Sequence changes in a minibinder against FlgN

The target is the FlgN protein from Nesterenkonia.

Target sequence: MSANALSTRLWRERELLDLLQFKLEEQQLLLLSGKSQWIDHATREIESVVDKLQGASLSRAVESAHLASSLGLAGDVTLTQLAAAVEDPAWREVLEQHLRALRDSASTITALRDTNSSYLRAAQRAAQESLAALDPAGSASSTDTGPRLIDTDL

Starting minibinder: DSEKEEIKELEKEIEKIEKLIKKNAHNPYIKSYLERLLGIVKAKYVHLKAVIKYDEYNKDINKFIGEYK

A model of the two together, with the target as the first chain:
Amino acid sequence: MSANALSTRLWRERELLDLLQFKLEEQQLLLLSGKSQWIDHATREIESVVDKLQGASLSRAVESAHLASSLGLAGDVTLTQLAAAVEDPAWREVLEQHLRALRDSASTITALRDTNSSYLRAAQRAAQESLAALDPAGSASSTDTGPRLIDTDL
Amino acid sequence: DSEKEEIKELEKEIEKIEKLIKKNAHNPYIKSYLERLLGIVKAKYVHLKAVIKYDEYNKDINKFIGEYK
Repeated sequence: MSANALSTRLWRERELLDLLQFKLEEQQLLLLSGKSQWIDHATREIESVVDKLQGASLSRAVESAHLASSLGLAGDVTLTQLAAAVEDPAWREVLEQHLRALRDSASTITALRDTNSSYLRAAQRAAQESLAALDPAGSASSTDTGPRLIDTDL
Repeated sequence: DSEKEEIKELEKEIEKIEKLIKKNAHNPYIKSYLERLLGIVKAKYVHLKAVIKYDEYNKDINKFIGEYK
């Protein structure tokens, strides 16, 4: 019964991880195609999914604590320890399958996130180089706000 | 913190360039240069915003991913 409640929460978390992966892939495509006008929107969509995942993670943590208490375990046991402690072999297998899927999604999301961060920093560097080519004397460094070409009155 | 200051500086720069484009709308050479400059500064701005947002939500992603182990 409480394994069923935890499984429902894990399913929701998997759905949100799939959505996050999709949004990160969208951001990656926009970065690769130079669609700077859409990067802000793509970033806000990722933030929205992360906010939902925070809520889902909290709900899952509550259900994990309930199940752990019903099994006489400490509330801070890991999901791996909790799944292994479930007595019903069928529910144990269900929970272990959820954990495997979550770990696979986590690995994919970590790789996408790191790749997109690299692309964002490369795009920022390319923009700085383009700006320096336009105004070499007044380089548009983020810490210097006085390029002469922006002030055209000489 | 310094990234937030850089964001504010880029916002001011974008506003300044937009005003200059309106002021020089009658001169196609100056307007073309300023529009190209605006495009570059906007690109830098949106990518920096995305980097800052990445850093902000990355802690949460790492936290709930770490719970799957």

Every structure and outcome here is computed, with designs judged by predicted interface scores and no affinity measured.

We begin with Y54Q, in the binder's second helix, where the tyrosine lies against R113 and S117 of the target. By the model, this mutant is more likely to bind, and it becomes our template, the best design so far and the one we build on. The glutamine stays against S117 and forms a hydrogen bond with it, while the binder's N58 loses its hydrogen bond to the target's R113 and the binder's I61 loses touch with that arginine. A plausible reading is that this polar patch suits a smaller polar side chain better than a bulky aromatic ring.

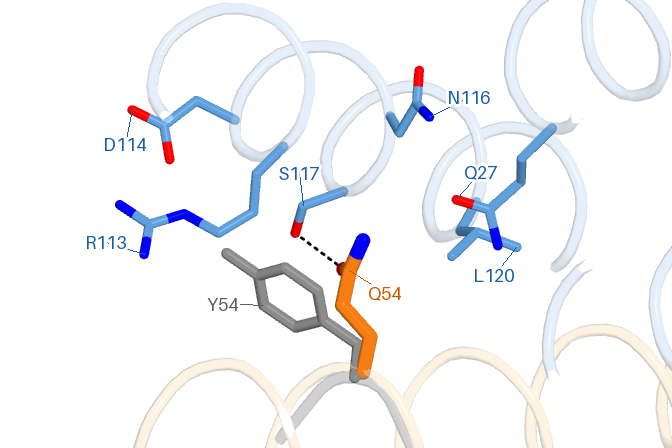
Y54Q is shown near target residues R113, N116, S117 and L120, with the old side chain in gray, the new one in orange and the target's residues in blue. These views use one predicted model apiece and draw its polar contacts as dashes; the description keeps to bonds found in a majority of the models.

Next comes L37K, earlier in the same helix, where the leucine touches the target's L134, L149 and I150. Predicted binding is essentially unchanged, so we keep the template. The lysine rests on the target's L131 and L134 and makes a salt bridge with its D135. The binder's L20, K23 and N24 also pick up contacts with the target's tail, while the binder's K16 loses a salt bridge to D151 there. Lysine has a long hydrocarbon stem beneath its charge, which may let it stand in for leucine, with the gains and losses roughly cancelling.

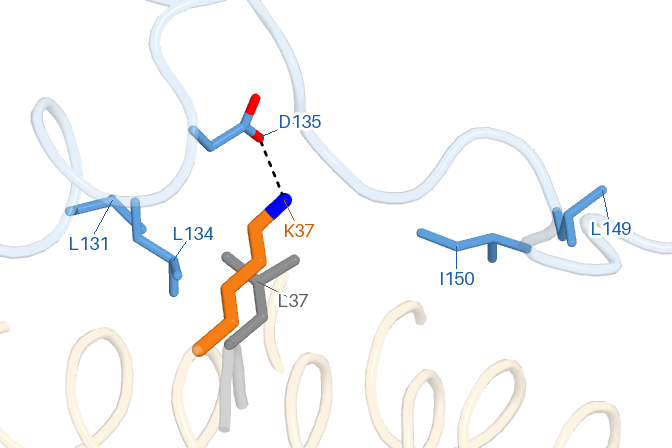
L37K is shown with target residues L131, L134, D135, L149 and I150.

Now consider V51L. This valine in the second helix sits against the target's L120 and R121. The swap is predicted to be advantageous, and the template now carries Y54Q+V51L. Leucine keeps the same partners, and the binder's I40 and H47 gain contact with the target's A127 and L120, respectively. Against that, the binder's V46 leaves the target's I39, and salt bridges from binder K16 to target D151 and from binder D55 to target R121 disappear. Leucine reaches farther than valine and is more comfortable in a helix, and either property could help it settle against L120 and the stem of R121.

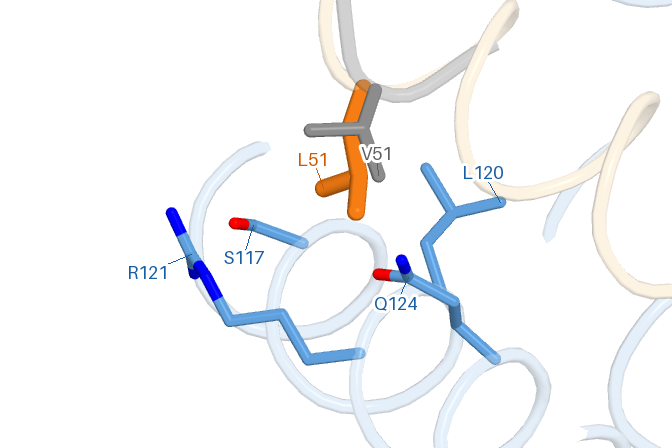
V51L is shown with target residues S117, L120, R121 and Q124.

We move toward the binder's C terminus for E67V. The glutamate hydrogen bonds to the target's S57 and lies along its R60, forming a salt bridge. By the score, the mutant is level with the template, which stays. Valine gives up those interactions and touches the target's L79 instead. Either the hydrophobic contact compensates, or the polar ones were worth less than they appeared to be.

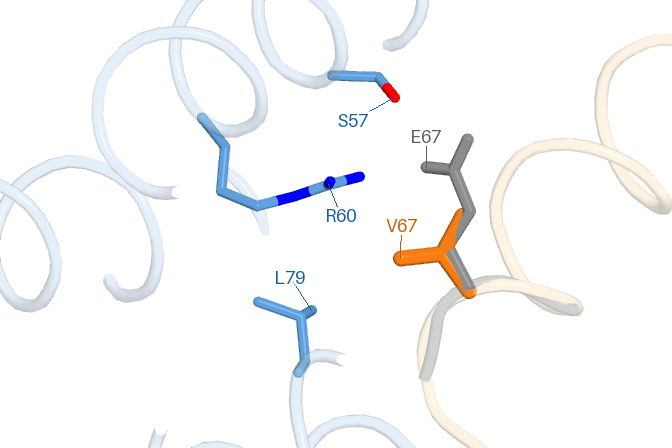
E67V is shown with target residues S57, R60 and L79.

In the middle of the second helix we have K44I, replacing a lysine that hydrogen bonds to the target's Q128. Predicted binding is much weaker, and the swap is discarded. The binder adopts another pose, with the isoleucine against the target's L120 and Q124. Isoleucine has no side-chain group that can hydrogen bond, so one inference is that the lysine's long, polar reach helps hold the original arrangement. Since the binder as a whole moves, we cannot assign the entire loss to that bond.

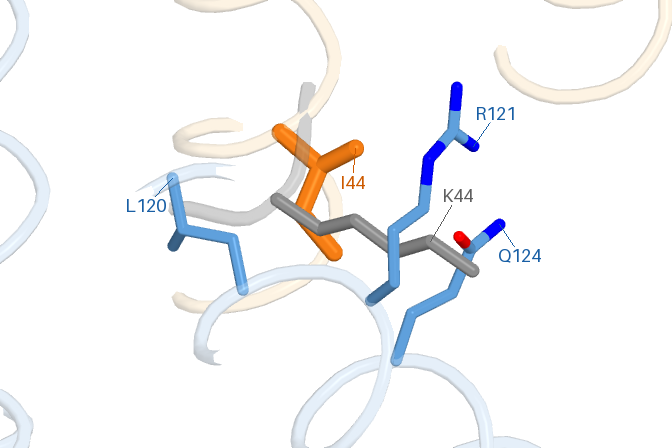
K44I is shown near target residues L120, R121 and Q124, with the earlier binder overlaid on the mutant's pose.

K69Q changes the binder's terminal residue, a loop lysine that hydrogen bonds through the backbone with the target's T80. The swap is predicted to be tolerated, with no gain, and the template is unchanged. Glutamine makes the same bond. That is reasonable chemistry, since a main-chain interaction can survive a change of side chain.

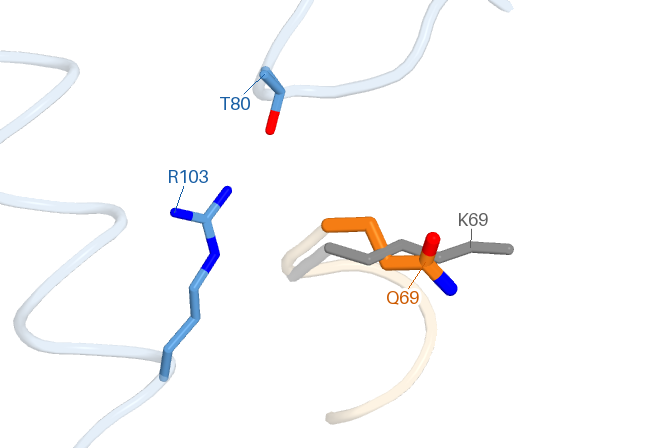
K69Q is shown with target residues T80 and R103.

With A43L we return to the second helix, where the alanine only grazes the target's S36 and A127. By the model, the mutant is about as likely to bind as the template, so alanine stays. Leucine makes similarly faint contact with the same residues, although the binder's V46 regains the target's I39. There seems to be room for the extra bulk, but no snug pocket to reward it.

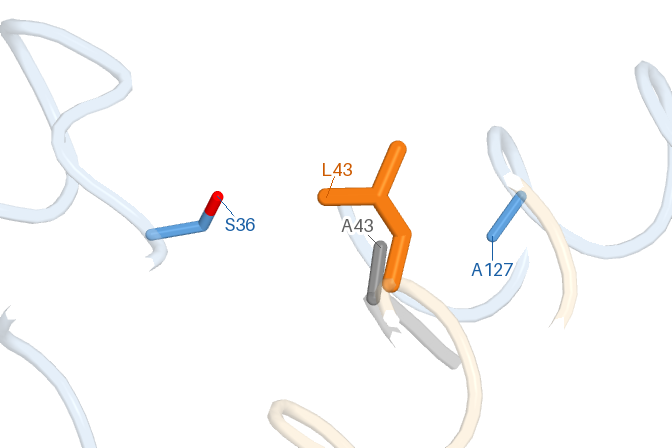
A43L is shown with target residues S36 and A127.

E9D takes us to the binder's first helix, to a glutamate with no consistent partner on the target. Predicted binding holds steady, and we leave the template alone. Aspartate finds no regular partner either. Shortening an acidic side chain outside the interface presumably changes little that the target encounters.

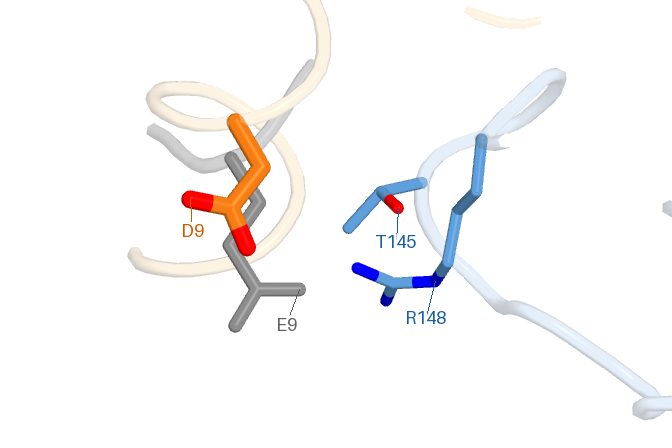
E9D is shown with target residues T145 and R148.

K69I revisits the terminal lysine and its backbone hydrogen bond to the target's T80. This swap too is predicted to be neutral, and it is not carried forward. The bond persists with isoleucine. Charged, neutral polar and hydrophobic residues have now all served here, which suggests that the main chain makes the relevant contact.

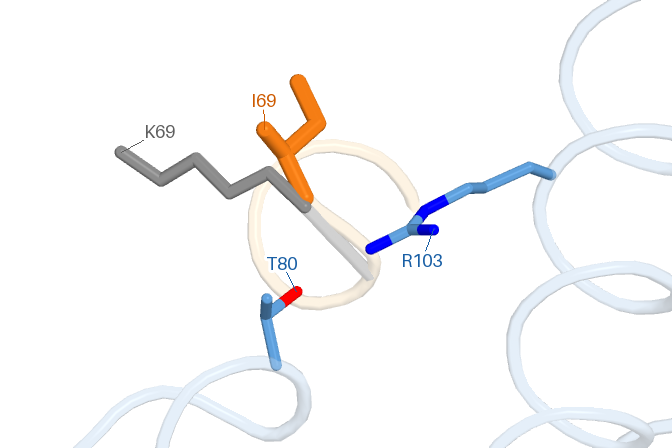
K69I is shown with target residues T80 and R103.

E67D shortens the glutamate that engages the target's S57 and R60. The mutant is neither superior nor inferior by the score, so glutamate remains. Aspartate keeps the contact and salt bridge with R60 but lacks the hydrogen bond to S57, and the binder's F64 gains contact with the target's V50. Keeping the charge does no better than removing it with valine, so this salt bridge appears to be optional.

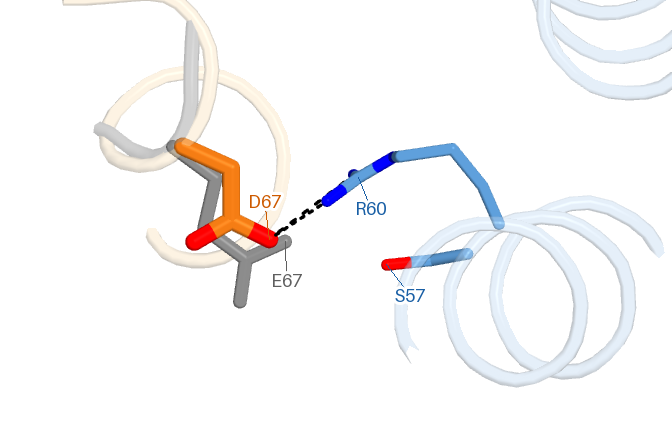
E67D is shown with target residues S57 and R60.

Its neighbor changes in Y68I. The tyrosine lies against the target's E13, L17 and L102, hydrogen bonds to that E13, and has a backbone hydrogen bond with the target's R103. The swap is predicted to be tolerated without improving on the template, which we retain. Isoleucine touches the target's L79, L102 and R103 and preserves the backbone bond. Meanwhile, the binder's F64 shifts from the target's Q54 and S57 to its E13 and L17, binder E67 loses its bond to target S57, and binder K69 gains a main-chain bond with target L79. The phenylalanine seems to cover the surface the tyrosine vacates, which may explain why so much rearrangement has so little net effect.

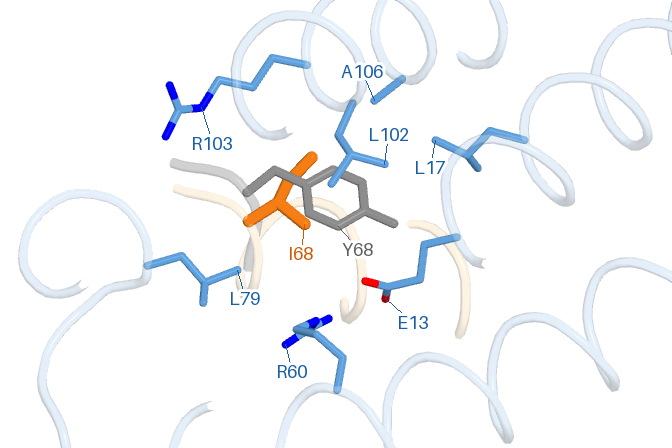
Y68I is shown with target residues E13, L17, R60, L79, L102, R103 and A106.

Now take E13T, at the binder's own E13 in the first helix, which has no persistent contact with the target in the template. By the model, this mutant is less likely to bind, and we set it aside. The binder sits in an altered pose, with the threonine just brushing the target's Q128 and L131. The contacts do not explain the loss. Threonine is less favorable in a helix than glutamate and carries no charge, so an indirect effect on the binder is possible, but that is conjecture.

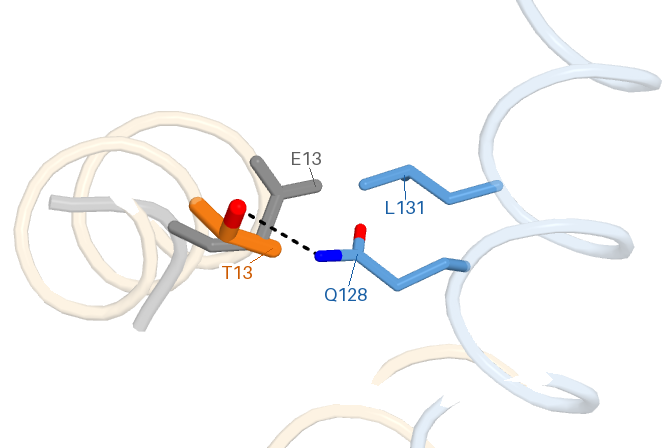
E13T is shown near target residues Q128 and L131, with the earlier binder overlaid on the mutant's pose.

Q54S alters the glutamine we introduced earlier. In the current template it rests on the target's S117 and hydrogen bonds both to that serine and to the backbone of the target's R113. Predicted binding is about the same, and glutamine stays. Serine hardly reaches S117, while the binder's V46 gains contact with the target's I39 and the binder's K53 gains a salt bridge to the target's D40. Since serine manages without the glutamine's hydrogen bonds, the earlier benefit may have come mainly from removing the tyrosine ring.

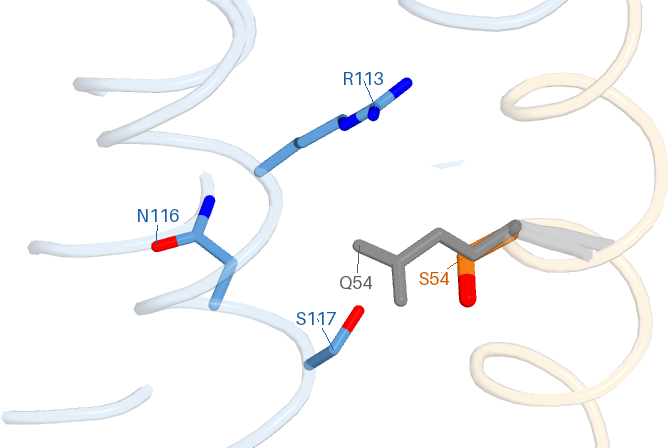
Q54S is shown with target residues R113, N116 and S117.

F64L, late in the second helix, replaces a phenylalanine that lies across the target's L53, Q54 and S57. The mutant ties with the template by the score and is not adopted. Leucine keeps only the contact with L53. Perhaps that hydrophobic contact is the useful part, and the ring's wider coverage of polar residues adds little.

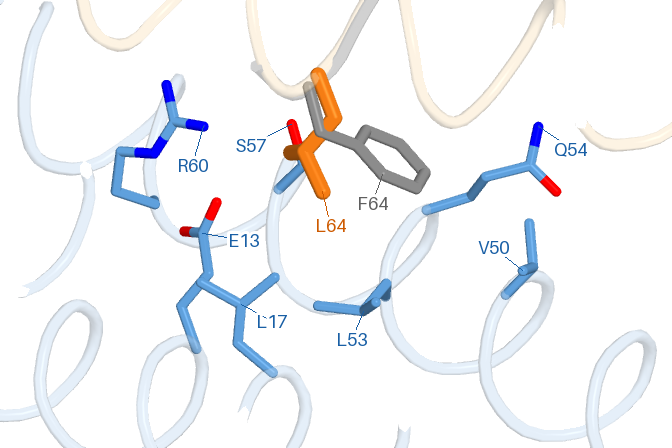
F64L is shown with target residues E13, L17, V50, L53, Q54, S57 and R60.

L51Y puts an aromatic residue where the template's leucine meets the target's L120 and R121. The swap is predicted to make no real difference, so we keep leucine. Tyrosine holds both contacts and adds a hydrogen bond to R121. This fits the idea that the site favors more reach than valine offers, and that extra size or hydrogen bonding beyond leucine brings little more.

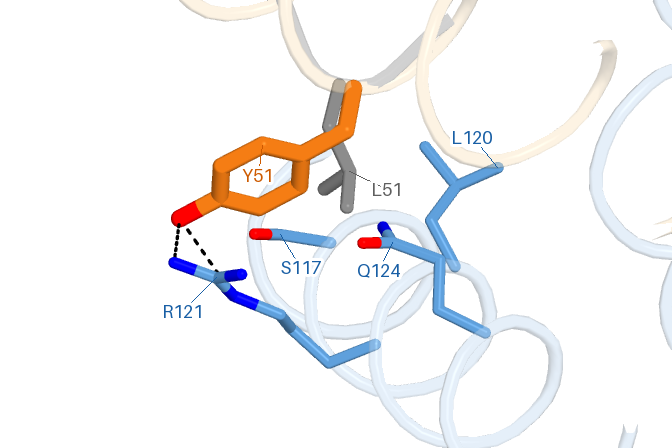
L51Y is shown with target residues S117, L120, R121 and Q124.

E9H returns to the first-helix glutamate that has no regular contact with the target. By the model, binding is no more or less likely, and the template stands. Histidine also stays out of sustained contact. Taken with the aspartate mutant, this suggests that neither the acidic charge nor the exact shape matters much here.

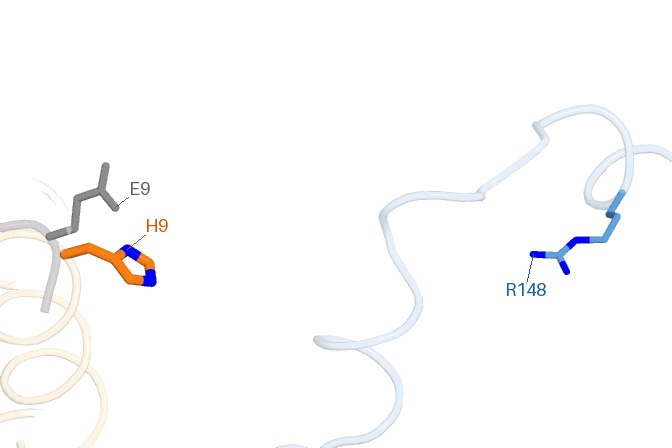
E9H is shown with target residue R148.

The best design overall is therefore Y54Q+V51L. It is far superior to the starting binder by the score, and its interface is predicted with confidence.

Final sequence: DSEKEEIKELEKEIEKIEKLIKKNAHNPYIKSYLERLLGIVKAKYVHLKALIKQDEYNKDINKFIGEYK

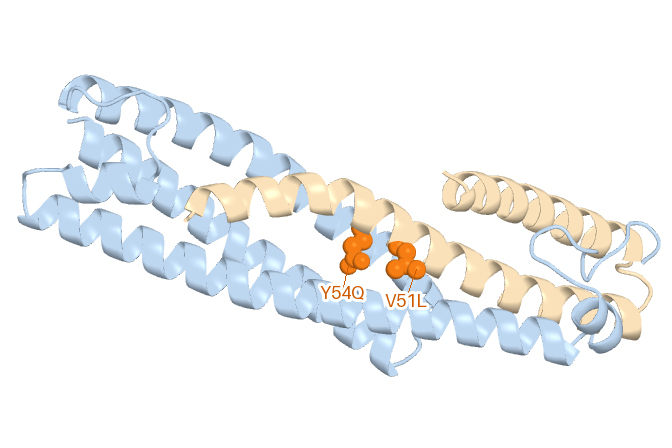
The whole final complex is shown with the target in pale blue, the binder in pale orange and the side chains that differ from the start as orange spheres.

So what does this target want? The predictions favor a long helix, here the binder's second, that alternates hydrophobic and polar contacts. Binder Y33, L37 and I40 cover the target's surface around L131 and L134, and binder H47, A50 and L51 gather around its L120. Farther along, binder Y57, I61, F64 and Y68 meet target residues including I46, V50, L53 and L102, while binder K49 and K53 form salt bridges with target D40 and E47. Many of these positions were never varied, so their importance is inferred from the modelled structure alone.

Among the positions tested, the predictions favor leucine or tyrosine over valine at binder position 51, facing the target's L120 and R121. They favor a modest polar residue, glutamine or serine, at binder position 54 beside the target's S117, and a lysine at binder position 44 that can reach the target's Q128. Binder positions 64 and 68 accept smaller hydrophobic residues, and positions 9, 37, 43, 67 and 69 tolerate the swaps tried without benefiting. The choices to avoid, by the model, are the bulky tyrosine at binder position 54, threonine in place of the binder's E13, and above all isoleucine in place of its K44.